Q: An arginine sits in a loop just ahead of a helix on this target, a putative pre-16S rRNA nuclease from Actinomycetes, or possibly one domain of it. These are the sequences.

Target: MRTGVRLGIDVGKARVGVARSDLHGMLATPVETVPRDLAGDADLARIAAIASELEAVEAVVGLPLNLRGERTPSTEDAERFAQRLADRLDAPGVTVRLVDERLSTVSAQGQLRQAGKKTKQSRSIIDQAAAVVILQHALDVERARDDAPGQAVVPRERSGEETQS

Starting minibinder, 88 residues: DDEVDKIFKAYQKQHNKIDKEFKDDKELQELLYKAAFKMMSLLIAAYNDEPNSEKYLKEAKKFLKKLMKEPLSRKELLKILKKFIKNN

Co-folded model of the target and the binder:
Amino acid sequence: MRTGVRLGIDVGKARVGVARSDLHGMLATPVETVPRDLAGDADLARIAAIASELEAVEAVVGLPLNLRGERTPSTEDAERFAQRLADRLDAPGVTVRLVDERLSTVSAQGQLRQAGKKTKQSRSIIDQAAAVVILQHALDVERARDDAPGQAVVPRERSGEETQS
Amino acid sequence: DDEVDKIFKAYQKQHNKIDKEFKDDKELQELLYKAAFKMMSLLIAAYNDEPNSEKYLKEAKKFLKKLMKEPLSRKELLKILKKFIKNN
Repeated sequence: MRTGVRLGIDVGKARVGVARSDLHGMLATPVETVPRDLAGDADLARIAAIASELEAVEAVVGLPLNLRGERTPSTEDAERFAQRLADRLDAPGVTVRLVDERLSTVSAQGQLRQAGKKTKQSRSIIDQAAAVVILQHALDVERARDDAPGQAVVPRERSGEETQS
Repeated sequence: DDEVDKIFKAYQKQHNKIDKEFKDDKELQELLYKAAFKMMSLLIAAYNDEPNSEKYLKEAKKFLKKLMKEPLSRKELLKILKKFIKNN
């Protein structure tokens, strides 16, 4: 089991749920709900600030597949977000991984969606609960396999290498 | 409607304070994070219109109130965390 704080990331259309682990990678807990910034990068900037504050070493982004393991538009959105996040986190040396979101048959996220309740404040806990479930699953997989979970997202070069001439 | 979110946000603030104060305490960290997961599950259960919704919410408030008392010793904090984990 690797040492260091991990972040868990649940990419939604309007909001991003953020969770963290303890230093030893045993348990996940909620951190924050971050609004998506579809036109800019304020969401990525906020996650980078959280990573810096917590001294995180890795961010785990959930890869949403349907129950049959098939790709959906949400899958592509999460992959694009993870790539942008990996590019942003490359300078501070924080790695990014994509982890399959298909969890056990019972999850906090699934239970909440089935209930169908609507409150503004409860949306924050839903987003963060989803991130906790994603991260907890990734931590459990790493412990069981003694290897990093999911797939690494390889950062692209930083934009500072523009052509001068 | 707001009650679950109010308790959740107040709990997050207190959790973060304890987490930072005891960041090098492995035993306390393990219990703190286990309690955090159970607290989150309890609040989601209260939200999900389960038959025991009021019971879950009452338990969440009780735990939060204990954590928010005046400065707690490490020993007292461990006792509160262990009891909450055992009961939930």

What kind of evidence is there?

A: Every structure and outcome here is a computed prediction, and nothing is measured. The starting binder cannot be placed reliably on the target. Each candidate is compared with the parent, the best design so far.

Q: What do the binder mutations H15->N, in helix 1, and D49->W, in a loop, do?

A: They give a predicted loss. Neither parent nor candidate settles into a trustworthy position, so contacts cannot explain it. Both are dropped.

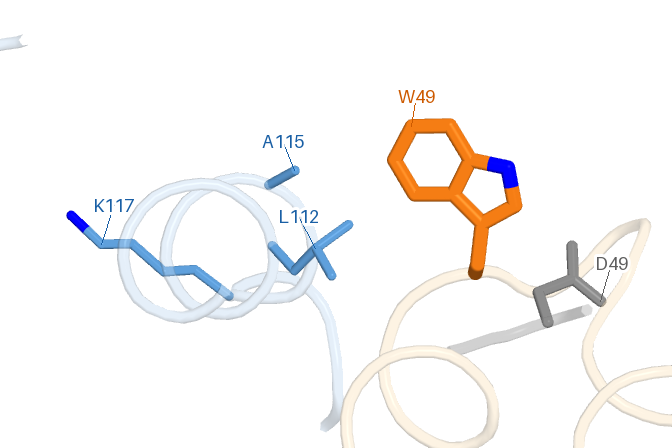
Binder D49->W with target L112, A115 and K117, showing the old side chain in gray, the new one in orange and target residues in blue. Only one of the repeated predictions is pictured each time, with dashes for its possible hydrogen bonds; the description keeps to bonds found in a majority of the models.

Q: How about D5->E, in helix 1, with D49->G?

A: Predicted affinity is essentially unchanged. The binder's placement remains uncertain, and the starting design stays the parent.

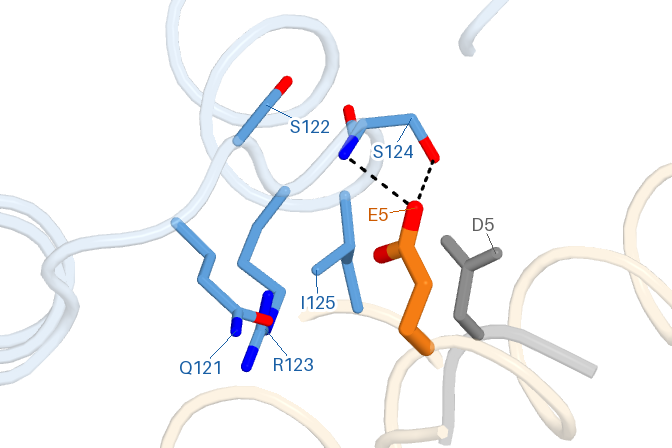
D5->E with the target stretch from Q121 to I125.

Q: And D5->E alone?

A: The predicted effect is positive. The binder now has a defined position, with E5 lying against target R123 and S124 and hydrogen bonding to S124 and the backbone of S124 and I125. Glutamate reaches one carbon farther than aspartate, perhaps enough to meet the backbone NH groups exposed at the start of this target helix. By inference, D49->G offsets that benefit in the previous candidate. E5 is carried forward.

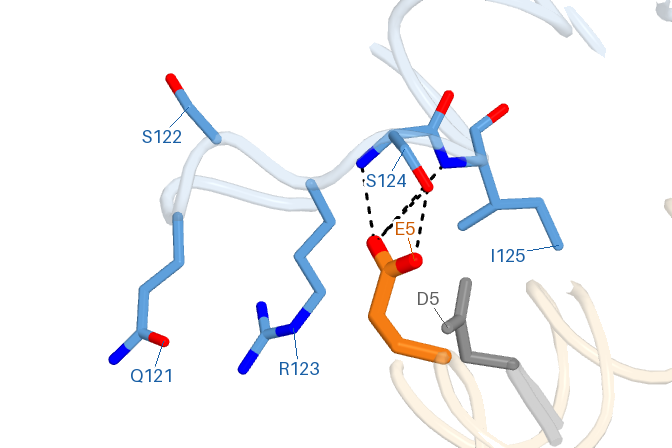
D5->E with target R123, S124 and I125.

Q: What happens with N16->K in helix 1 and E59->Q in helix 3?

A: The pair is expected to enhance affinity. Binder N16 has no consistent partner, whereas K16 forms a salt bridge with target E32, though it also approaches the like charge of target R46. Binder position 59 makes no lasting contact either way, and binder Y47 gains contact with target T119. The salt bridge is a plausible cause, but the mutations are not separated. Both are kept.

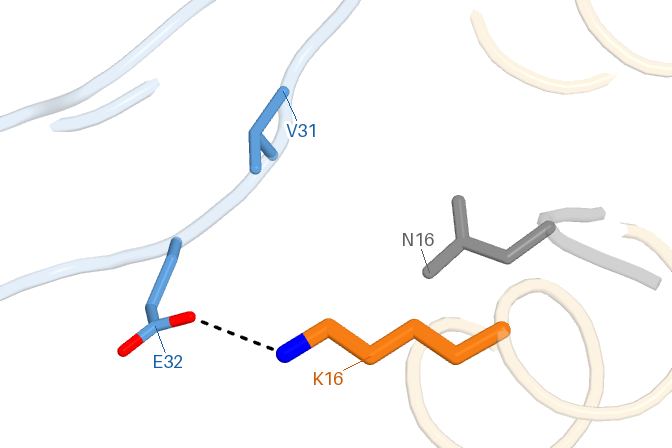
N16->K with target V31 and E32.

Q: What about D19->Y in helix 1, with Y33->F and Y47->I in helix 2?

A: Predicted affinity rises. Binder D19 only grazes target R20, a strand residue, while Y19 hydrogen bonds to it and rests against both R20 and target L54. Binder F33 gives up the tyrosine's hydrogen bond to R20 but keeps the packing, extending it to target S21, D22 and T29. Aromatic rings suit the flat face of an arginine, which may help.

Binder I47 retains target A115 and exchanges T119 and I126 for R123. Elsewhere, the backbone of binder N48 gains a hydrogen bond to target K118, while binder V4 and E5 lose packing and a hydrogen bond, respectively, at target I125. All three mutations enter the parent, sharing the credit.

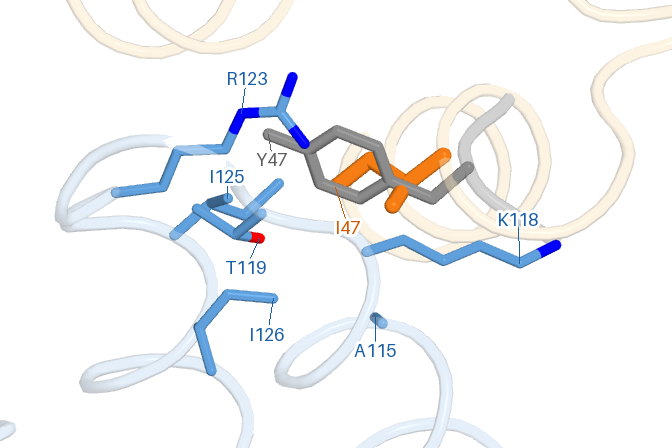
Y47->I with target A115, T119, R123 and I126.

Q: How does D2->N, in the opening loop, fare with K34->F and L43->F in helix 2?

A: There is a large predicted loss. Binder D2 forms a salt bridge with target R123, but neutral N2 merely brushes target Q121, and binder E5 loses much of its hold on R123 and S124. Binder F34 touches target L27 as the lysine does, and F43 has less contact with target I125 than the leucine. Lost charge and a poorly fitting ring could both contribute. None is kept.

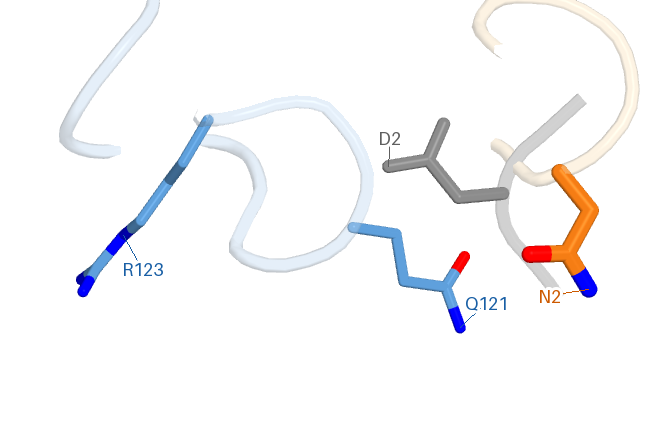
D2->N with target Q121 and R123.

Q: What does M40->A do in helix 2?

A: It is predicted to impair binding severely. Binder M40 lies across target P30, I125, A129 and V132, a nonpolar patch where strand meets helix. Alanine only skims P30 and I125, probably leaving a hollow that the long, flexible methionine fills. M40 stays.

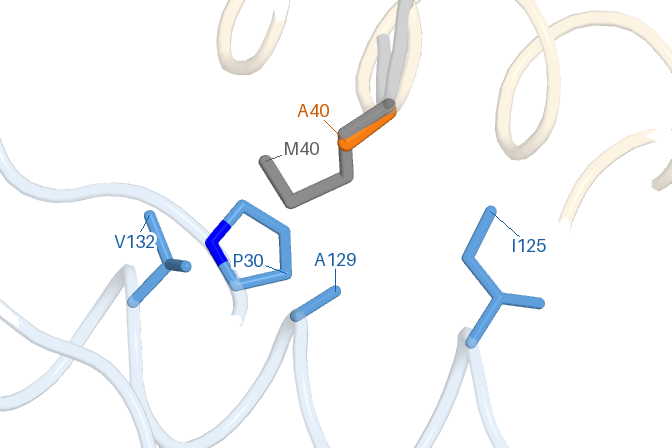
M40->A with target P30, I125, A129 and V132.

Q: And V4->L with Q12->K, both in helix 1?

A: Predicted affinity falls sharply. Binder K12, like the glutamine, hydrogen bonds to target Q128 and the backbone of V31. Binder position 4 stays marginal, shifting from target R123 toward S122 while still near I125. Binder I44 and I47 gain contact with target L112 and T119, but binder D2 and E5 both lose R123, salt bridge included. That disturbance may be the cost, though it cannot be assigned to either mutation. Both are discarded.

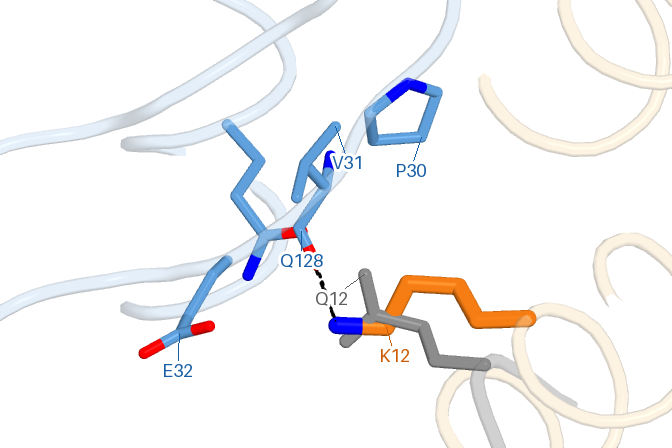
Q12->K with target P30, V31, E32 and Q128.

Q: What comes of F8->M in helix 1, with F37->Y and I44->M in helix 2?

A: The predicted effect is strongly negative. Binder F8 covers target P30, I125 and Q128, while M8 reaches only S124 and I125. Binder Y37 keeps target V132 but loses L27. Binder M44 adds target A129 to its I125 contact, and binder E5 slips off target R123. The two phenylalanines may fit this surface better than their replacements, but neither is tested alone. The parent stands.

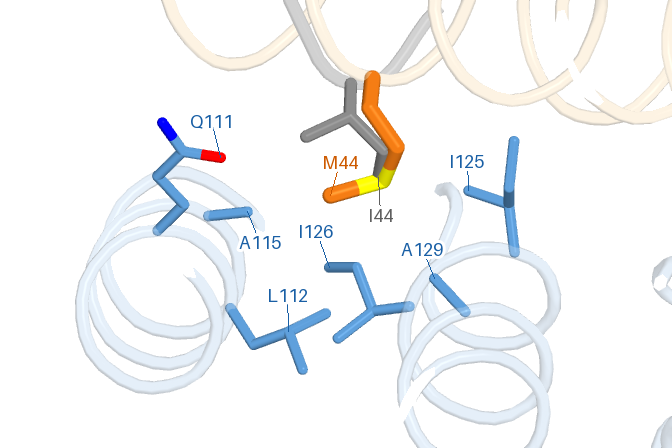
I44->M with target L112, I125, I126 and A129.

Q: How about M40->E and L43->N in helix 2?

A: They are expected to reduce affinity greatly. The binder no longer has a reliable placement. In the parent, M40 covers the nonpolar patch and L43 leans on target I125. Burying a charge and an amide there would probably mean shedding water with little in return. Together with the alanine result, this suggests position 40 needs both bulk and nonpolar character. Neither mutation is kept.

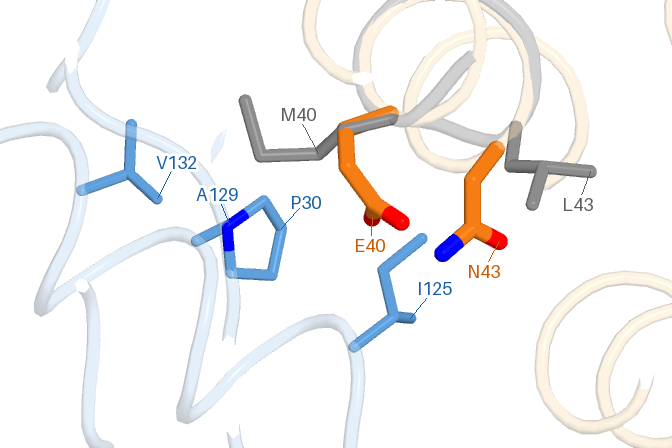
M40->E and L43->N, overlaid on the parent's pose, with target P30, I125, A129 and V132.

Q: What does E5->K do in helix 1?

A: Predicted affinity falls a long way. Binder K5 touches target Q121 in place of the glutamate's contacts with R123 and S124, and binder D2 loses its salt bridge. New hydrogen bonds from binder D1 to target T119 and the backbone of K120 do not compensate. Lysine cannot accept hydrogen bonds through its side chain and probably repels R123. Given the starting aspartate, the position appears to need both negative charge and reach, so E5 remains.

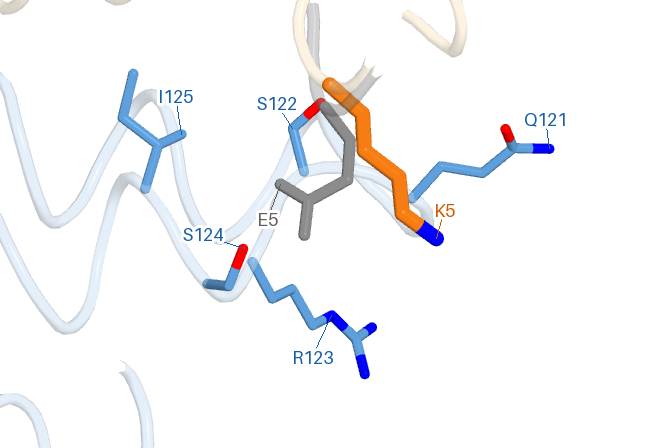
E5->K with target Q121, R123 and S124.

Q: And D2->Q in the opening loop?

A: It is predicted to impair binding. Binder Q2 rests against target Q121, and the salt bridge to R123 is gone. Binder E5 also loses R123 and its hydrogen bond to the S124 backbone, while it and binder D1 pick up target S122. Both neutral amides tried at position 2 give up R123, which suggests the charge matters. D2 is retained.

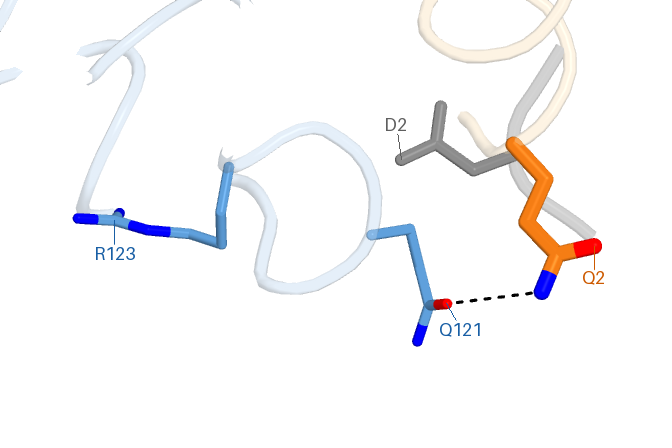
D2->Q with target Q121 and R123.

Q: What about I44->V and N48->L in helix 2?

A: These bring a predicted gain. Binder V44 keeps target I125 and adds L112, and binder I47 gains target I126. Binder L48 simply lies against target Q111, giving up the asparagine's hydrogen bonds to Q111, A115 and K118 and its packing with Q114 and A115. A salt bridge from binder K23 to target E55 also disappears. Closer nonpolar packing may outweigh these polar losses, though neither mutation is isolated. Both are carried forward.

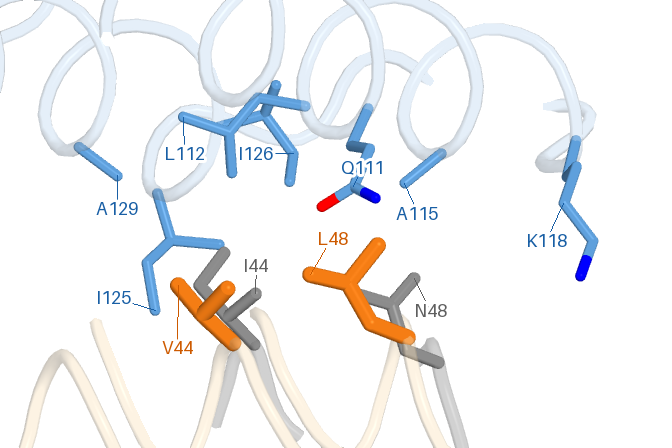
N48->L and I44->V with target Q111, L112, A115, I125 and I126.

Q: How does Q12->K, in helix 1, fare by itself?

A: The result is a predicted loss. Binder K12 again preserves the hydrogen bonds to target Q128 and the V31 backbone. Binder F37 loses target L27 as binder K34 gains it, binder V4 moves against target I125, and binder K16 gains a salt bridge with target E53. These contacts offer no clear explanation. Q12 stays.

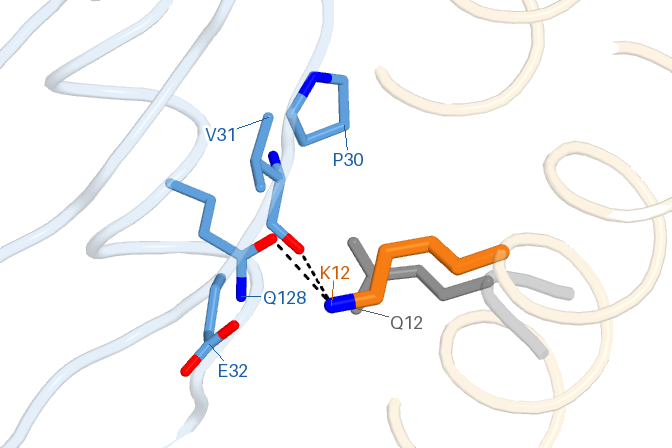
Q12->K with target V31 and Q128.

Q: And V4->L in helix 1 with A36->G in helix 2?

A: The predicted loss is large. Binder A36 sits against target T29, which glycine hardly reaches, and glycine also tends to destabilize helices. Binder L4, like the valine, only grazes the target. Despite scattered gains elsewhere, binder D2 and E5 lose target R123, as in the other candidate carrying V4->L. Leucine may displace this end of the binder, but it is never tested alone. Both mutations are dropped.

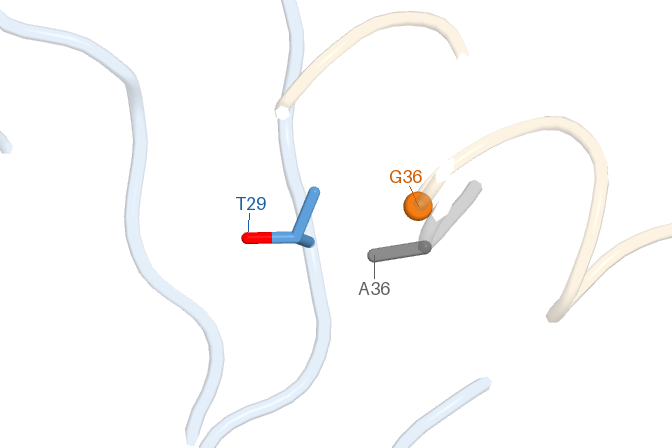
A36->G with target T29.

Q: Which design comes out best overall?

A: The one carrying D5->E, N16->K, D19->Y, Y33->F, I44->V, Y47->I, N48->L and E59->Q. It is predicted to bind far better than the start, with a confidently modelled interface.

Its sequence is: DDEVEKIFKAYQKQHKKIYKEFKDDKELQELLFKAAFKMMSLLVAAILDEPNSEKYLKQAKKFLKKLMKEPLSRKELLKILKKFIKNN

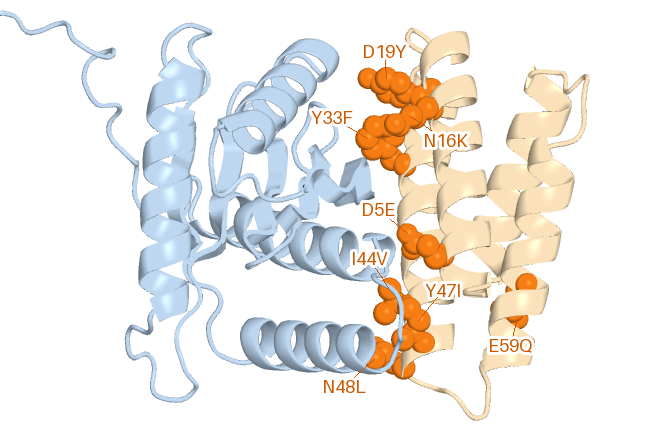
The final complex, with the target in pale blue, the binder in pale orange and side chains that differ from the start as orange spheres.

Q: What does this target want from a binder?

A: The predictions favor acidic side chains by target R123 and S124: binder D2 for the salt bridge and E5 for hydrogen bonds at the start of the target helix. They also favor a long nonpolar residue, binder M40, over target P30, A129 and V132. Single mutations support these positions, along with binder Q12 beside target V31 and Q128.

Evidence for the rest comes from combined mutations. It favors aromatic binder residues, with Y19 and F33 at target R20, F8 over P30 and I125, and F37 against L27 and V132. Binder A36 meets target T29, while aliphatic L43, V44, I47 and L48 line the target's helical surface around Q111, L112, A115, I125 and I126.

The predictions argue against neutralizing binder position 2, putting lysine at 5 or 12, and shrinking 40. Less certainly, they disfavor polar residues at 40 and 43, leucine at 4 and glycine at 36.